Reading a minibinder's interface with bacterial hydroxypyruvate isomerase

Target, bacterial hydroxypyruvate isomerase: MRLAVCAEMVFTDLPFVERVKRIHEAGFDVEIWDSRGKDLQALKATGAVFSSMTGYSAGSLVDPDTADDVVRTAEALIPTALELGVSRMVVHPGELVDGRAARPVYRSTGRMWATGARTLERLGRLGERHGVTFCLENLNTILDHPGIPLARAKDTLALVEAAAHPHAG

Starting minibinder, 82 residues: MLISEEELRELRKKGYPVIRIVAIDVDDPEKAYRAASERVRRFIKKNNLNRSKPGGFLLQFVFFLPPSPSLSNRKFQVLVQN

Co-folded model of the target and the binder:
Amino acid sequence: MRLAVCAEMVFTDLPFVERVKRIHEAGFDVEIWDSRGKDLQALKATGAVFSSMTGYSAGSLVDPDTADDVVRTAEALIPTALELGVSRMVVHPGELVDGRAARPVYRSTGRMWATGARTLERLGRLGERHGVTFCLENLNTILDHPGIPLARAKDTLALVEAAAHPHAG
Amino acid sequence: MLISEEELRELRKKGYPVIRIVAIDVDDPEKAYRAASERVRRFIKKNNLNRSKPGGFLLQFVFFLPPSPSLSNRKFQVLVQN
Repeated sequence: MRLAVCAEMVFTDLPFVERVKRIHEAGFDVEIWDSRGKDLQALKATGAVFSSMTGYSAGSLVDPDTADDVVRTAEALIPTALELGVSRMVVHPGELVDGRAARPVYRSTGRMWATGARTLERLGRLGERHGVTFCLENLNTILDHPGIPLARAKDTLALVEAAAHPHAG
Repeated sequence: MLISEEELRELRKKGYPVIRIVAIDVDDPEKAYRAASERVRRFIKKNNLNRSKPGGFLLQFVFFLPPSPSLSNRKFQVLVQN
């Protein structure tokens, strides 16, 4: 078992690269979220092992109209993941903007389940081609992510099982 | 120790700092949580990360399970109070 500390949530009074150094020196791997706008060369120079990063930047996994944006933006982030040595790219059941649901949905439908499974399978094939794994994170819908469909742990597990892909988990 | 989503909500409103931990290659989430909580508690104390709320902190755990043919990596959120 390995443990990583999320650099977005500790040492927040320090520059981001310094947070990473502190976490690495404490013997933890490092999680980051959005890689865009971060100094990738400085991050590499820390010698830290990066456990995971946000694996997409637009769209909703379960929305037929925007699921293509999830796959497109995930593919655009893969070179960054490979440069940092990140093997785990995190995706969410719905679209988030500033940590909140971009298009709130309080009921899950059969179309959302089918779209989510297909999109996760597409991400699995993408990850297989590039040697990365897409990980579906369940979300707390009460405090942080109201209106995100399929956010419960059992719903995310069912979606992963329906996708049936070793690089989509 | 595990807490409910409602307990999490109430504690965050009270200003407890939240520290996110990713646990990788976990085969027993309860053992992982106990082992991780001890190591993380020492890390927080050594670095004074709970100075603004010294009575406790919240741990958000994300578990990446070992790869398997029938079960991909998945995540669970777990909160811990000091």

The site includes the target's N-terminal strand (R2 to C6), nearby hydrophobic residues such as V10, F11 and F28, and the loop from E137 to D144. The binder meets it with helices, strands and loops. All structures and binding outcomes here are computed, not measured. Each variant is made from the current lead, initially the starting design, and compared with it.

1. Binder L49, in a loop, rests against target V10 and F11. What does L49F do? Result: Predicted binding is about the same, and the swap is not kept. F49 touches the same residues, while the pose shifts and binder F64 reaches target V90. This hydrophobic patch seems to accept a ring without rewarding it.

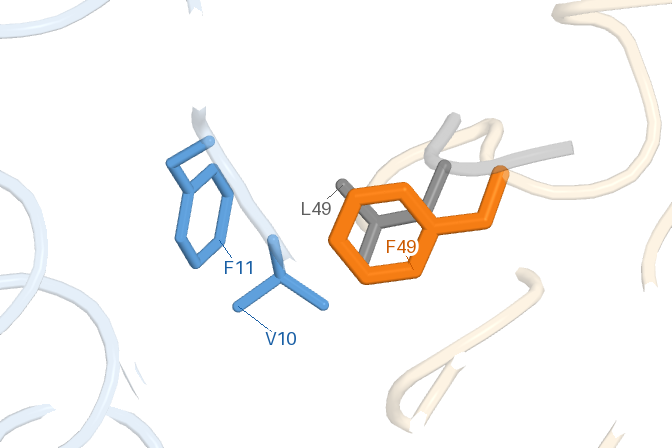
L49F beside target V10 and F11, with the old side chain gray, the new one orange and target residues blue. Here and below, any dashes link polar atoms that lie close in one sampled model; a bond that most other predictions lack is treated as absent in the text.

2. Binder R9, in helix 1, lies against target L143, and loop residue L71 against target L157. How does R9E + L71K fare? Result: The pair is predicted to strengthen binding and becomes the current lead. E9 still meets L143, though near the like charge of target D144, and K71 only grazes L157. Binder E5 and E6 gain contact with target N140 and I142. Better seating of helix 1 may outweigh the repulsion, but neither swap can be credited alone.

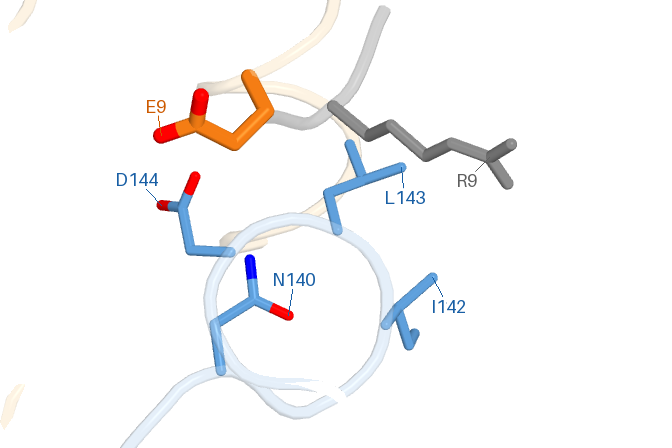
R9E with target N140, I142, L143 and D144.

3. Binder A32, in helix 2, only brushes target M1. What follows from A32V? Result: Binding is predicted to weaken, so A32 stays. V32 makes fuller contact with M1, but binder I24 loses target R88. The added bulk may nudge the binder out of place, and valine also suits a helix less well than alanine.

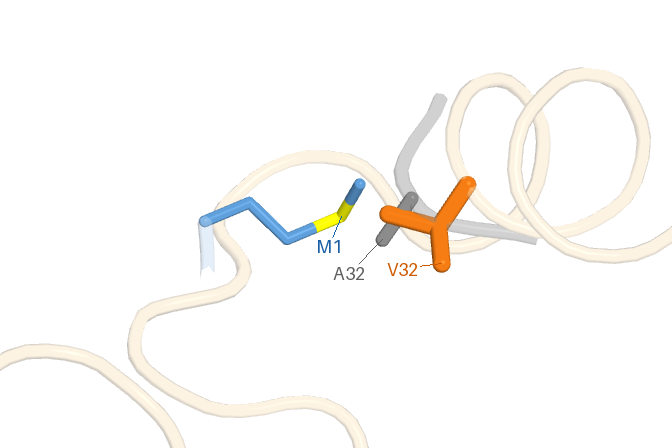
A32V next to target M1.

4. Binder V22, in strand 1, forms a backbone hydrogen bond with target A4 and touches target E31. F57, in strand 2, has no steady target contact. What happens with V22P + F57L? Result: The variant is predicted to weaken binding greatly and is dropped. No reliable bound arrangement emerges. Proline lacks the backbone NH used in strand pairing, making it the likelier cause, though this pair cannot exclude F57L.

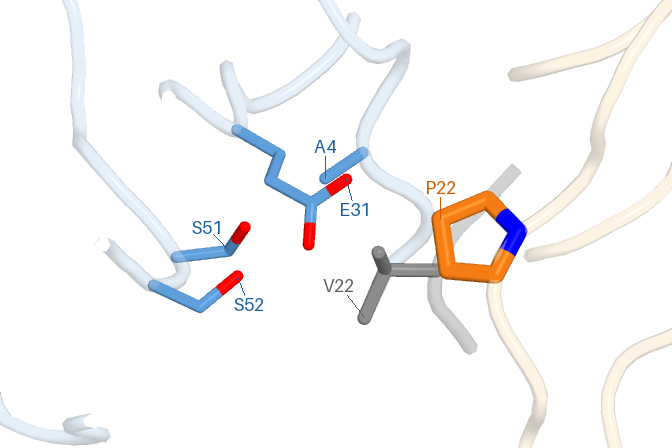
V22P laid onto the earlier design's pose, with target A4, E31, S51 and S52.

5. Binder E5, in helix 1, touches target N140 and hydrogen-bonds to its backbone. F43, in helix 2, nestles among target V5, F11, A26 and F28. What is the effect of E5M + F43T? Result: Predicted binding weakens, and both swaps are discarded. T43 retains only F28, and M5 just skims target N138. The pose shifts, bringing binder N47 and L49 toward residues the ring once covered, while E6 and E9 lose target I142 and L143. Threonine is probably too small and polar for this patch, but the lost hydrogen bond may matter too.

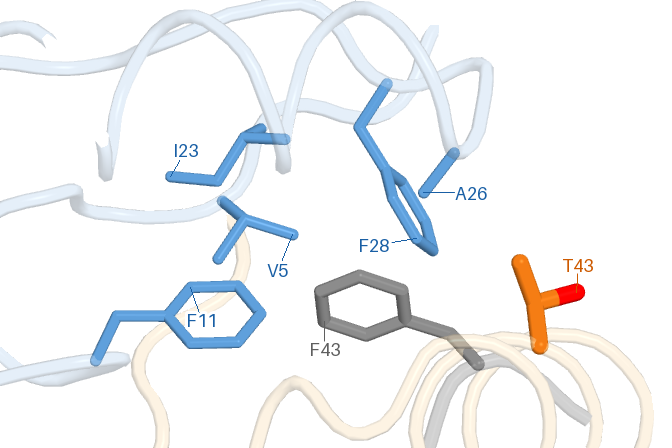
F43T among target V5, F11, I23, A26 and F28.

6. Binder A32 still has only a light touch on target M1. How does the longer, flexible side chain of A32M fare? Result: It is predicted to weaken binding and is not kept. M32 lies against M1, with no other contact change to explain the loss. Methionine suits helices, so bulk is a better shared explanation for this variant and A32V than helix preference.

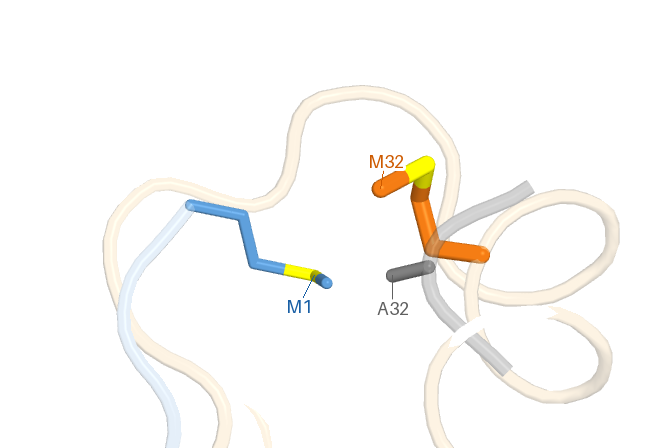
A32M next to target M1.

7. In the current lead, neither binder L65, in a loop, nor Q77, in strand 3, contacts the target steadily. What does L65F + Q77Y do? Result: Binding is predicted to strengthen, and both swaps are carried forward. Neither new ring makes a steady target contact, so the contacts do not explain the gain. One or both might stabilize the binder's own fold.

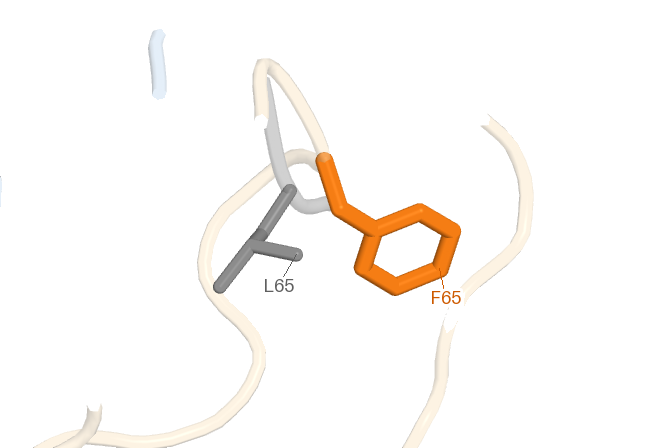
L65F, with no target residue close enough to be drawn.

8. Binder L49 touches target V10 and F11, while F64, in strand 2, lies against target V90, C135 and E137. What comes of L49I + F64Y? Result: Predicted binding is essentially unchanged, and the current lead stands. I49 keeps the same partners. Y64 stays against V90 and C135 and hydrogen-bonds to E137. The bond may merely repay the cost of taking these polar groups out of water.

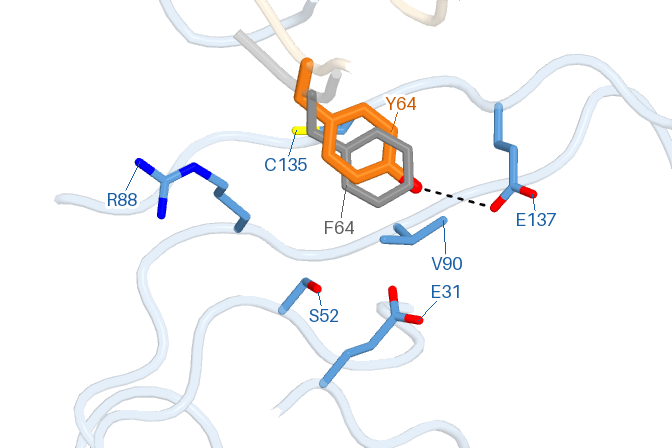
F64Y with target E31, S52, R88, V90, C135 and E137.

9. Binder E6, in helix 1, grazes target I142, and L49 covers target V10 and F11. How does E6D + L49M compare? Result: The prediction shows no real change in binding, and neither swap is kept. The shorter D6 has no steady contact, and binder E5 loses target N140. M49 preserves the leucine's contacts, suggesting that position 49 needs hydrophobic character more than an exact shape.

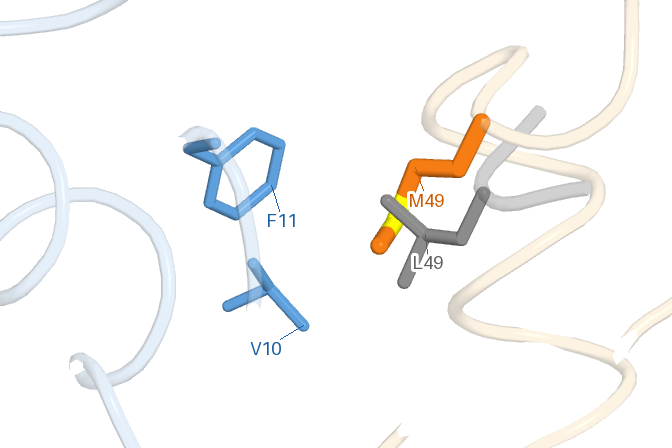
L49M beside target V10 and F11.

10. Binder N73 sits in the loop before strand 3, without steady target contact. What does N73V do? Result: This single swap is predicted to strengthen binding and joins the current lead. V73 lightly touches target C135, L136 and N138. Binder S72 gains target L157 and V160, and A36 reaches target M1. Valine may settle the loop against this partly hydrophobic surface, helping its neighbour make contact.

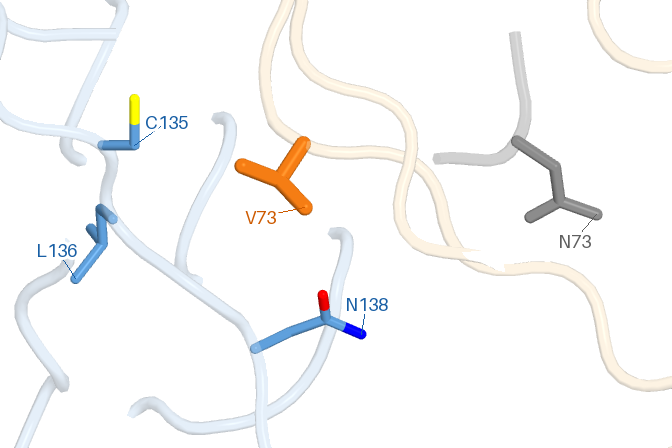
N73V, with the old binder laid onto the new pose, near target C135, L136 and N138.

11. Binder V22 pairs its backbone with target A4 and touches target E31. What does V22P do on its own? Result: Proline alone is predicted to weaken binding greatly, and V22 stays. Again, no dependable pose is found. F57L is therefore not needed for such a loss, which probably comes from breaking the pairing between binder and target strands.

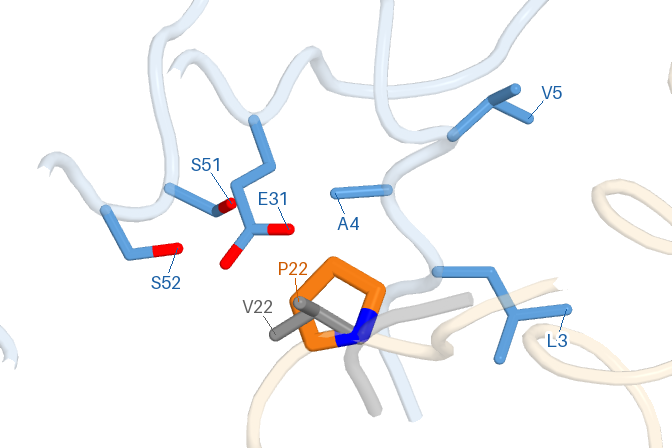
V22P laid onto the earlier design's pose, with target L3, A4, V5, E31, S51 and S52.

12. Binder F64 now touches target R88, V90 and C135. K75, in strand 3, forms a salt bridge with target E137 and a hydrogen bond to the backbone of target N138. What follows from F64L + K75N? Result: The pair is predicted to weaken binding and is set aside. L64 keeps only R88. N75 hydrogen-bonds to E137 and N138 but cannot form the salt bridge. Binder D25 gains a salt bridge to R88, while I21 and A36 lose target L3 and M1. Either the missing ring or the missing charge could be responsible.

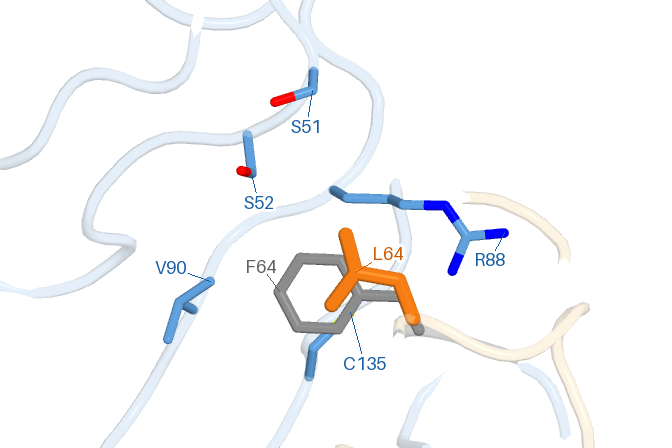
F64L with target S51, S52, R88, V90 and C135.

13. Binder R20, in strand 1, pairs its backbone with target C6, lies along target M9 and W33, and forms salt bridges with target E31 and E137. Loop residue S72 touches target L157 and V160. What is the effect of R20T + S72R? Result: Weaker binding is predicted, so the current lead remains. T20 keeps only its hold on C6, backbone bond included, and R72 retains L157 but not V160. Losing arginine's reach and charge between the glutamates is the likely cost, although S72R may contribute.

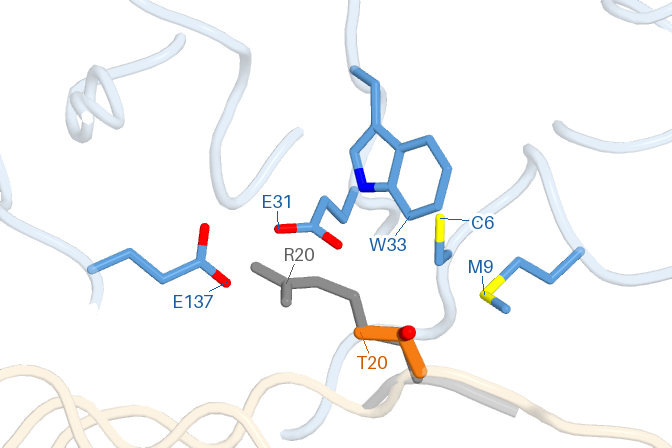
R20T with target C6, M9, E31, W33 and E137.

14. Binder V18, in strand 1, touches target M9, and K75 holds its salt bridge to target E137. How does V18I + K75N fare? Result: The swaps are predicted to weaken binding and are not kept. I18 still touches M9, and N75 again trades the salt bridge for hydrogen bonds to E137 and N138. Binder I21, A36 and F64 lose target L3, M1 and V90, respectively. Both variants with K75N decline, which suggests the charge matters, though neither isolates it.

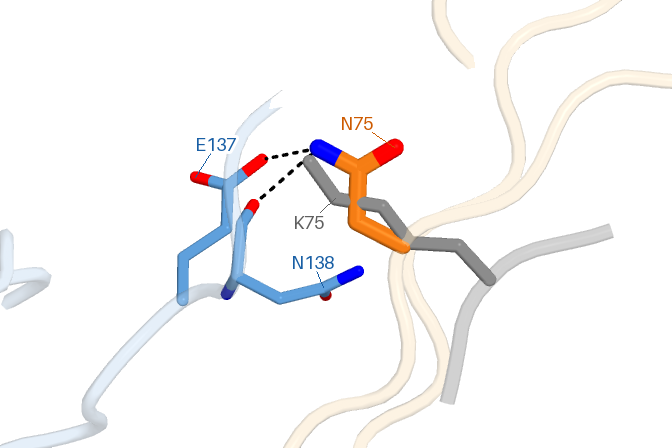
K75N beside target E137 and N138.

15. In helix 1, binder E6 brushes target I142, and R12 forms a salt bridge with target D144. What does E6R + R12P do? Result: Binding is predicted to weaken, and both swaps are dropped. Neither new residue contacts the target steadily, and binder E5 and E9 lose target N140 and L143. Proline removes the salt bridge and probably distorts the helix, though the charge reversal at position 6 may share the blame.

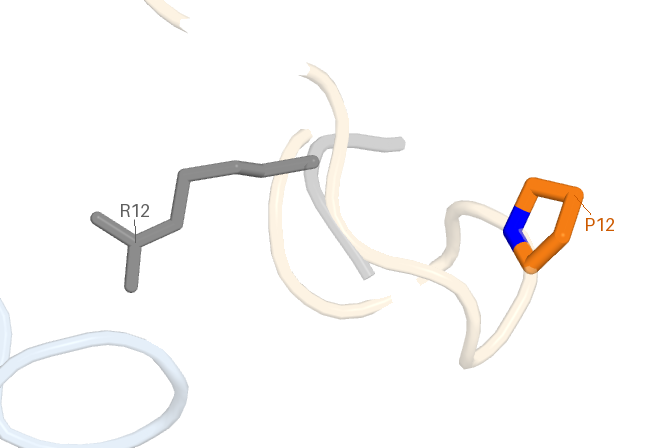
R12P, with the old binder laid onto the new pose and no target residue close enough to be drawn.

The best design is variant 10, which carries R9E + L65F + L71K + N73V + Q77Y. It is predicted to bind far more strongly than the starting design, with a confidently modelled interface.

Final sequence: MLISEEELEELRKKGYPVIRIVAIDVDDPEKAYRAASERVRRFIKKNNLNRSKPGGFLLQFVFFFPPSPSKSVRKFYVLVQN

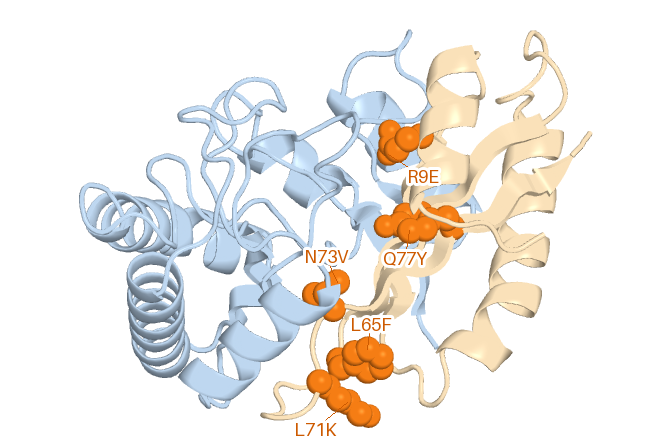
The whole final complex, with the target pale blue, the binder pale orange and side chains that differ from the start as orange spheres.

The predictions favor a binder strand whose residues 20, 22 and 24 pair backbones with target C6, A4 and R2. Around it, they favor large hydrophobic side chains: F43 against target V5, F11, A26 and F28, and an aromatic ring at 64 against target V90 and C135. Position 49 accepts varied hydrophobic residues over target V10 and F11, and valine is preferred to asparagine at 73.

The target's acidic residues appear to want long, positive partners: binder R20 for E31 and E137, K75 for E137, and R12 for D144. The evidence for these charges, and for the rings at 43 and 64, comes from paired swaps and is less certain. The predictions argue against proline at 22 and probably at 12, extra bulk at 32, and trading salt bridges for neutral hydrogen bonds.